Designing a minibinder against an ArsR family regulator

The starting design is a 91-residue minibinder that rests two helices against an ArsR family transcriptional regulator from the Rhizobium/Agrobacterium group. Every structure and outcome here is computed, with no measured affinity behind it.

Target sequence: MSLSHSRRNQFVRLSSELLDAMANAQRLAILSILIGEEISVGSLSKRIGLSQSALSQHLSRLRSAGLVVTRRDAQTIYYRCEDSGVKQLVATLSELFPSKTPPASFGV

Starting design: MSEYEKKLKEFYKLIDEGIDETEEKLNEALKKGIITKEEYDLSWVEFDFFLSNLNEAAKEENPEIVEKAMKLYREKLKEVDEYLKEKAKEQ

Folding the sequences together gives this model.
């Protein structure tokens, strides 16, 4: 396998894995918040309006995909997305669907 | 220092020590193959939710509520130990 072939196979695989992790309305909404700020799971649950059980399943999926990271500050653990691919994809999707995208934060 | 402030200080120390302990145990279990990456990540998210709920409860300036939160936290740490022991038997 040539280097060019190997790079194309890796591109397809990594792109597919990223898109698969994001291919859910709730996970996309979660990521849209987490690219812009750090937040605890309790605060995120209130902001998104998901039950603890549902949010736990989505966050564990995103964490396993390497799309979210945590930071401990004393007693609290914060979640954040630092993935540049997610940031760029969300920005691109926002340009494609400017009046139809979920807000990056629900704000209330 | 008030009774509430004394209890809160005890609680924060317990949380800090328990997070370190939990991190060590979950990382070791993952490394040894006792739990999968998916189980590791779900365990962490569930633990983070549990901490979030206790911290919210501790905002009540009531030392009895903080004492109850500490009891629940100790029980949670024991549950993590029991969970990992059960997973190790499935090896």
């Amino acid at each position: 396998m040539s280097l060019s072939h190997s790079r194309r196979n890796q591109f397809v695989r990594l792109s597919s894995e990223l898109l698969d992790a994001m291919a859910n309305a709730q996970r996309l909404a979660i990521l849209s918040i987490l690219i812009g700020e750090e937040i605890s799971v309790g605060s995120l649950s209130k902001r998104i309006g998901l039950s603890q059980s549902a949010l736990s399943q989505h966050l564990s999926r995103l964490r396993s995909a390497g799309l979210v990271v945590t930071r401990r500050d004393a007693q609290t653990i914060y979640y954040r997305c630092e993935d540049s691919g997610v940031k760029q994809l969300v920005a691109t999707l926002s340009e494609l669907f400017p009046s139809k995208t979920p807000p990056a934060s629900f704000g209330v | 220092m008030s009774e509430y402030e004394k209890k809160l200080k005890e609680f924060y120390k317990l949380i800090d020590e328990g997070i370190d302990e939990t991190e060590e145990k979950l990382n070791e279990a993952l490394k040894k193959g006792i739990i999968t990456k998916e189980e590791y990540d779900l365990s962490w998210v569930e633990f983070d939710f549990f901490l979030s709920n206790l911290n919210e409860a501790a905002k009540e300036e009531n030392p009895e509520i903080v004492e109850k939160a500490m009891k629940l936290y100790r029980e949670k740490l024991k549950e993590v130990d029991e969970y990992l022991k059960e997973k190790a038997k499935e090896q």

The binder's first helix lays Y12 and I15 against target Q75, while its D16, I19 and D20 meet target R72. On the second helix, binder D41 sits beside target S60, R63 and S64, and binder V45, D48 and F49 cover a largely hydrophobic patch including target V41, L55, L59, I77 and Y79. Each candidate is made from the working design, the best so far, and compared with it.

True or false: the Y40Q, D48V candidate would outperform the starting design in predicted binding.

Result: False, it would underperform, and neither substitution is kept. Binder D48 lies against target V41, I77 and Y79 and hydrogen-bonds to Y79. Valine still reaches V41 and I77 but cannot make that bond, a plausible cause of the decline. Binder position 40 also loses its faint contact with target R63, so the blame may be shared.

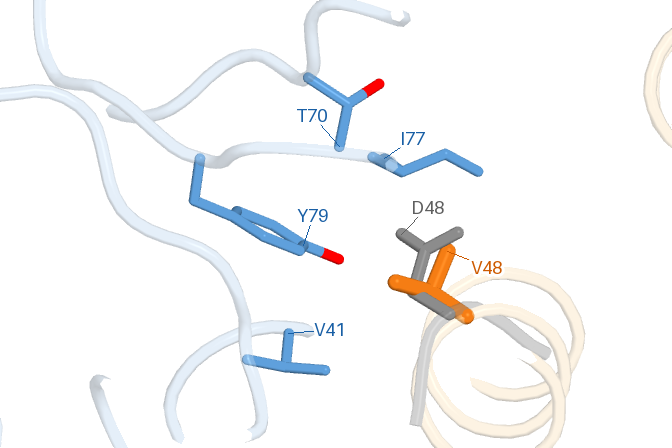
D48V beside target V41, T70, I77 and Y79, with the old side chain gray, the new one orange and target residues blue. Here and below, any dashes link polar atoms that lie close in one sampled model; only those that persist from model to model count as bonds in the text.

Is E38N expected to be affinity-enhancing or affinity-reducing?

Result: Expected to be neither, so the working design stands. Binder E38 only grazes target S64, whereas asparagine hydrogen-bonds to it. A bond at the edge of the interface may be worth little more than the bonds to water it replaces.

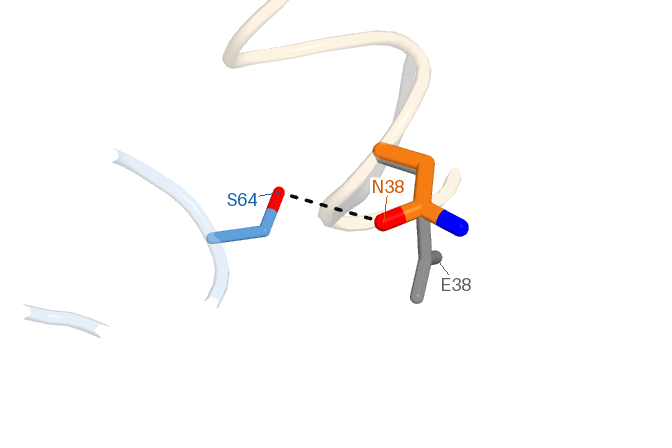
E38N with target S64.

Does Y12N cost us anything in predicted binding?

Result: No cost, but no clear gain, and Y12 stays. Like the tyrosine, binder N12 rests against target Q75, and it adds a hydrogen bond through its own backbone. This contact apparently does not need an aromatic ring.

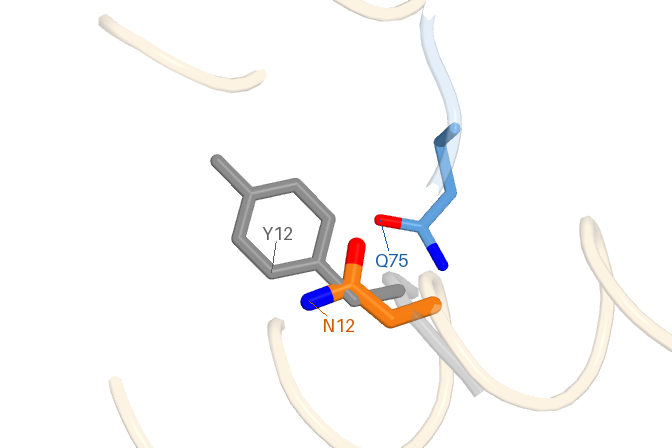
Y12N with target Q75.

How does D20E with D48N rate as a modification to binding?

Result: Most likely neutral by prediction, and the pair is set aside. The longer binder E20 loses the aspartate's salt bridge to target R72. Binder N48 preserves the contacts with target V41, I77 and Y79, including the hydrogen bond to Y79. That suggests position 48 can do without a charge, although the two effects could be offsetting each other.

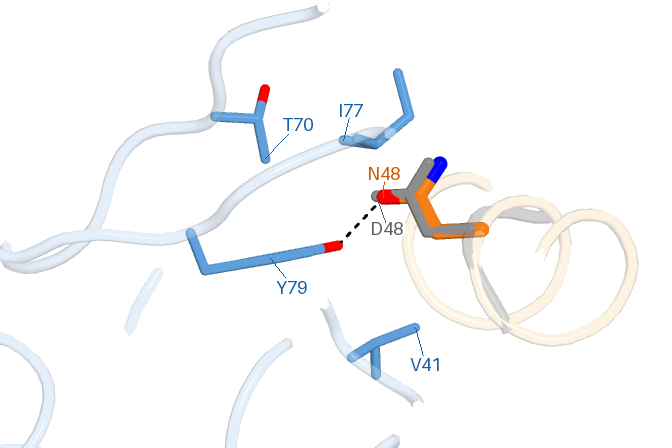
D48N among target V41, T70, I77 and Y79.

True or false: the D41S candidate would bind the target better than the working design.

Result: True, it is predicted to outperform it and becomes the working design. Binder S41 gives up the salt bridge to target R63 and the hydrogen bond to the S64 side chain, but stays against S60, R63 and S64, still bonded to the S64 backbone. Binder K37 now also bonds to that backbone, and the backbone of binder L42 bonds to target S60. The smaller side chain may let the helix settle more snugly.

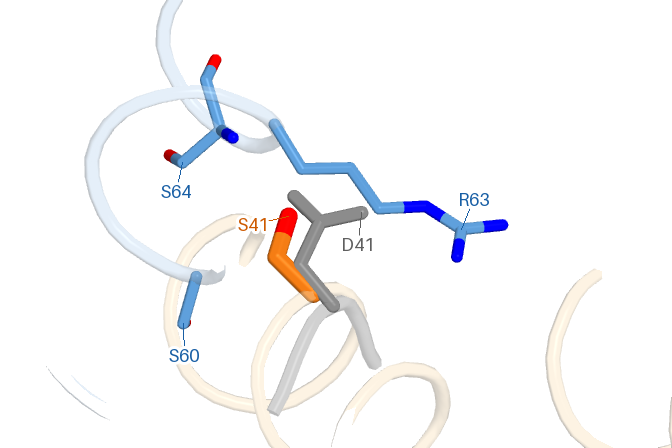
D41S beside target S60, R63 and S64.

Is I15T with N55D expected to enhance or reduce affinity?

Result: Expected to reduce it, so both are dropped. Binder I15 leans on target Q75, which the shorter threonine hardly reaches. Binder N55 hydrogen-bonds to the Q75 backbone, while D55 makes no lasting contact, perhaps because aspartate cannot donate a hydrogen bond to a carbonyl. Both substitutions loosen the hold on the same loop, and their effects cannot be separated.

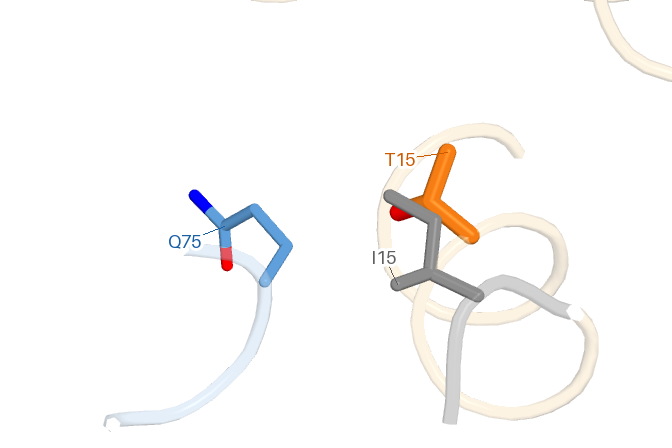
I15T with target Q75.

Does K37S with S52L cost us any predicted binding?

Result: Yes, a great deal is lost, and the pair is rejected. Binder K37 lies along target S64 and bonds to its backbone, while binder S52 just brushes target V41 and G42. The candidate has no reliably modelled placement, so its new contacts are unknown. Serine may be too short at 37, or leucine too bulky at 52.

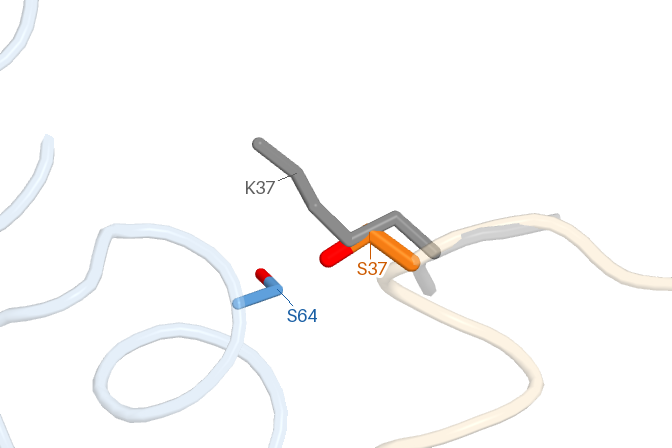
K37S with target S64.

How does I15T with D48Q rate as a modification to binding?

Result: Most likely very harmful, according to the prediction, and neither is kept. Binder T15 again makes only glancing contact with target Q75. Binder Q48 retains the hydrogen bond to target Y79 but loses contact with target V41, along with the salt bridge to R63 that D48 makes in the working design. Binder S41 also slips from target R63 and S64. The longer glutamine may displace the helix, though threonine could contribute to the loss.

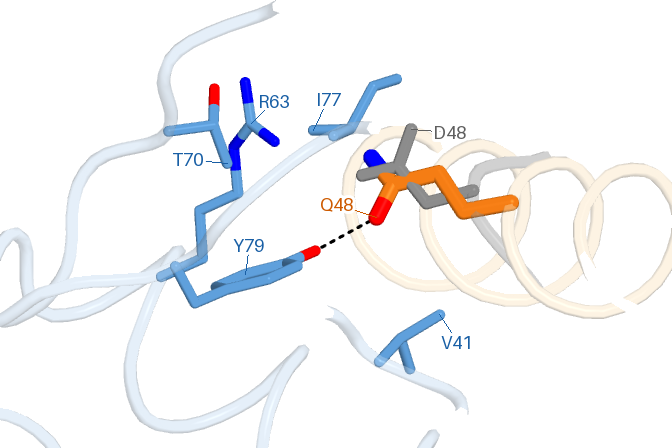
D48Q among target V41, R63, T70, I77 and Y79.

True or false: the L42K candidate would outperform the working design in predicted binding.

Result: False, the two would tie, and L42 stays. Binder L42 touches target S56 and S60 and bonds to S60 through its backbone, whereas lysine only skims S60. Losing these contacts at no clear cost suggests that the leucine contributes little.

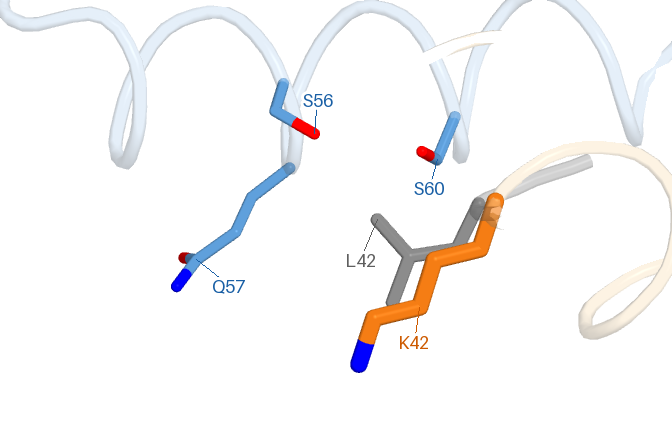
L42K near target S56, Q57 and S60.

Is L42F with D48S expected to be affinity-enhancing or affinity-reducing?

Result: Expected to be enhancing, and both enter the working design. Binder F42 keeps the leucine's contact and backbone bond with target S60 but leaves S56. Binder S48 gives up the salt bridge to target R63, yet still fits against target V41, I77 and Y79, and its hydroxyl can preserve the bond to Y79. Binder W44 gains a hydrogen bond to target T70 and contact with I77. A small, uncharged polar residue may suit this greasy patch, but neither substitution can be credited alone.

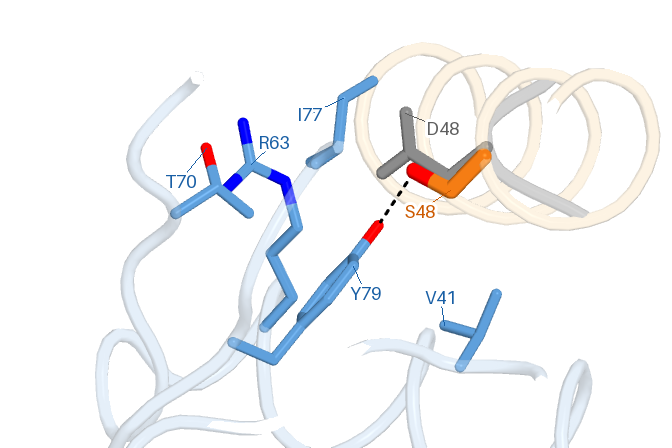
D48S among target V41, R63, T70, I77 and Y79.

Does I15Q with Y40H cost us anything in binding to the target?

Result: No, it gains predicted binding, and both are carried forward. Binder Q15 lies against target Q75, as the isoleucine does. Binder H40 keeps the hydrogen bond that Y40 makes to target R63 in the working design, with less surface contact. Nearby, binder S41 gains a bond to the target S60 backbone. These modest shifts do not clearly explain the gain or say which substitution supplies it.

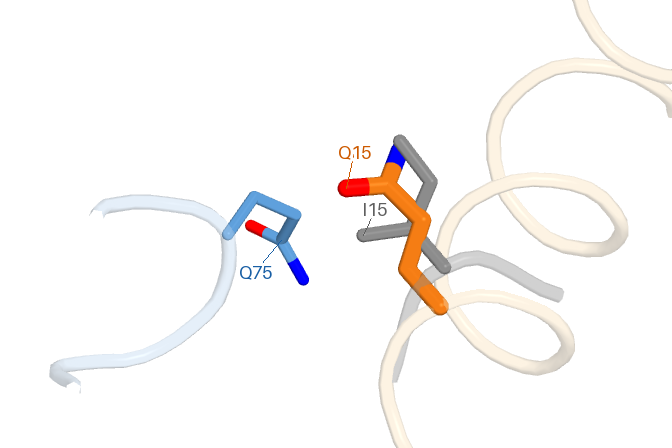
I15Q with target Q75.

How does Q15S with L51Q rate as a modification to binding?

Result: Neutral, most likely, in the prediction, so the working design is unchanged. Binder S15 still touches target Q75. At binder position 51, glutamine gives up leucine's hydrophobic contact with target I77 and only grazes Q75. New contacts elsewhere, including a hydrogen bond from binder S41 to target R63, may compensate.

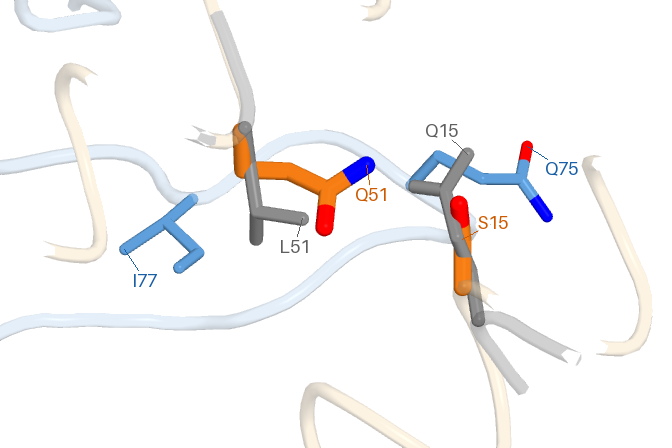
Q15S and L51Q with target Q75 and I77.

True or false: the N55P candidate would outperform the working design in predicted binding.

Result: False, it would underperform, and N55 stays. Proline loses the asparagine's hydrogen bond to the target Q75 backbone and offers no stable contact in return. Binder Y12 also parts from Q75. The missing bond fits the decline seen in the N55D candidate, though proline may additionally distort the binder's helix.

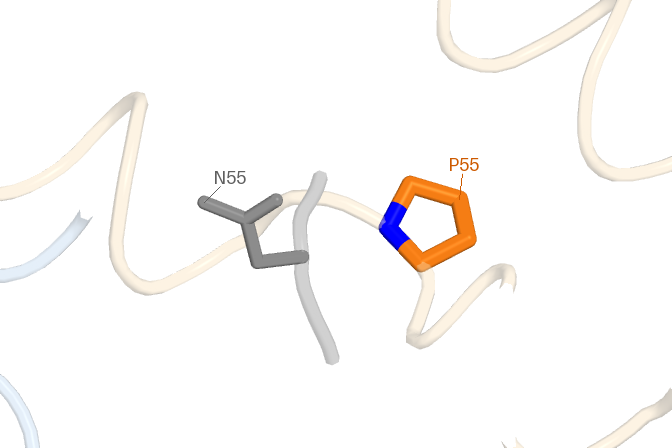
N55P, with the old binder laid onto the new pose and no target residue close enough to be drawn.

Is I19R with E38T expected to enhance or reduce affinity?

Result: Expected to reduce it sharply, and both are discarded. Binder I19 rests against target R72, while binder E38 lightly touches target S60 and S64. No dependable pose emerges for the candidate. Placing one arginine against another could cause repulsion, and position 38 has already tolerated asparagine, so I19R is the likelier cause, though it is not tested alone.

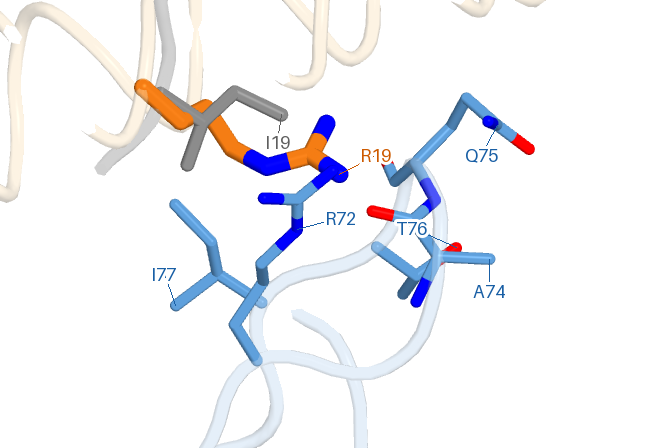
I19R laid onto the earlier design's pose, near target R72, A74, Q75, T76 and I77.

Does Q15Y with V45Y cost us any predicted binding?

Result: Yes, the loss is large, and neither is kept. Binder Q15 touches target Q75, while binder V45 nestles among target S56, L59, S60 and Y79. The candidate cannot be placed on the target with confidence. Tyrosine probably overfills the valine's space at the center of the interface, although the second tyrosine may also matter.

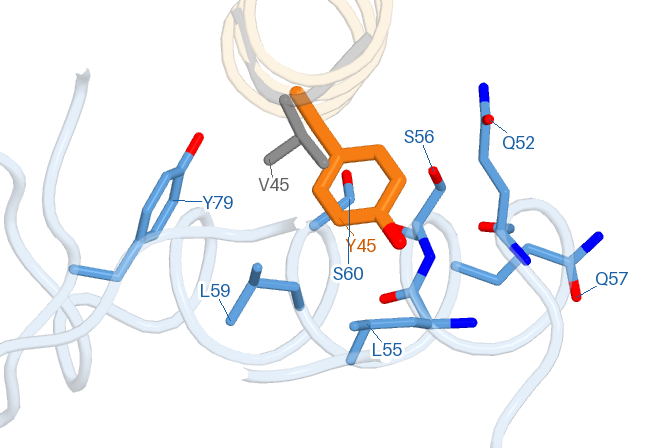
V45Y laid onto the earlier design's pose, among target Q52, L55, S56, Q57, L59, S60 and Y79.

How does F49L rate as a modification to binding?

Result: Predicted to be neutral, most likely, and F49 stays. The binder's phenylalanine spans target V41, Q52, L55 and S56, while leucine reaches only V41 and S56. A smaller hydrophobic side chain may be enough, possibly helped by a new salt bridge between binder E56 and target K46.

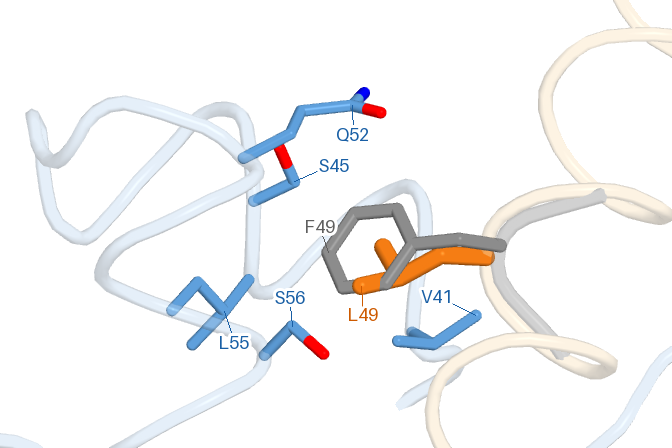
F49L among target V41, S45, Q52, L55 and S56.

The best design overall carries I15Q, Y40H, D41S, L42F and D48S. It has a confidently modelled interface and is predicted to bind far better than the starting design.

Final design: MSEYEKKLKEFYKLQDEGIDETEEKLNEALKKGIITKEEHSFSWVEFSFFLSNLNEAAKEENPEIVEKAMKLYREKLKEVDEYLKEKAKEQ

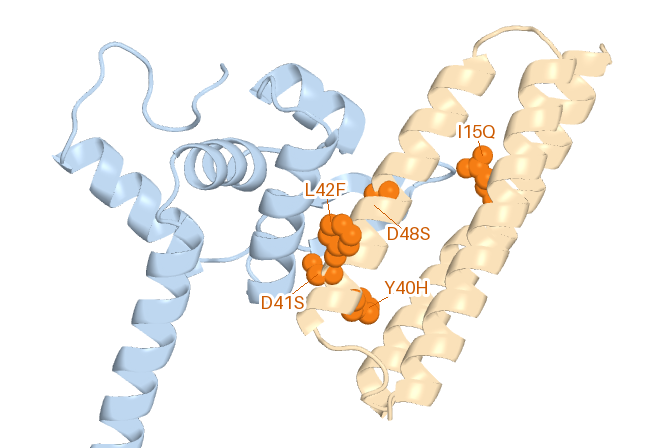
The final complex, with the target pale blue, the binder pale orange and side chains that differ from the start shown as orange spheres.

What does this target want from a binder? The predictions favor a close-fitting second helix, with compact, hydrophobic V45 at its center and phenylalanine or leucine at binder position 49. They favor serine at binder 41, beside target S60, R63 and S64, even at the price of a salt bridge. At binder 48 they point to a short polar side chain that bonds to target Y79, though every substitution there comes paired with another.

Around this core, the favored design keeps binder K37 against target S64, H40 and W44 against R63, and N55 bonded to the Q75 backbone. Binder D16, I19 and D20 surround target R72, and Q15 meets target Q75. Binder positions 12, 38 and 42 appear more forgiving.

The predictions argue against proline at binder 55. Less certainly, because the evidence comes from pairs, they disfavor bulk at 45 or 52, a positive charge at 19, valine or glutamine at 48, threonine at 15 and aspartate at 55.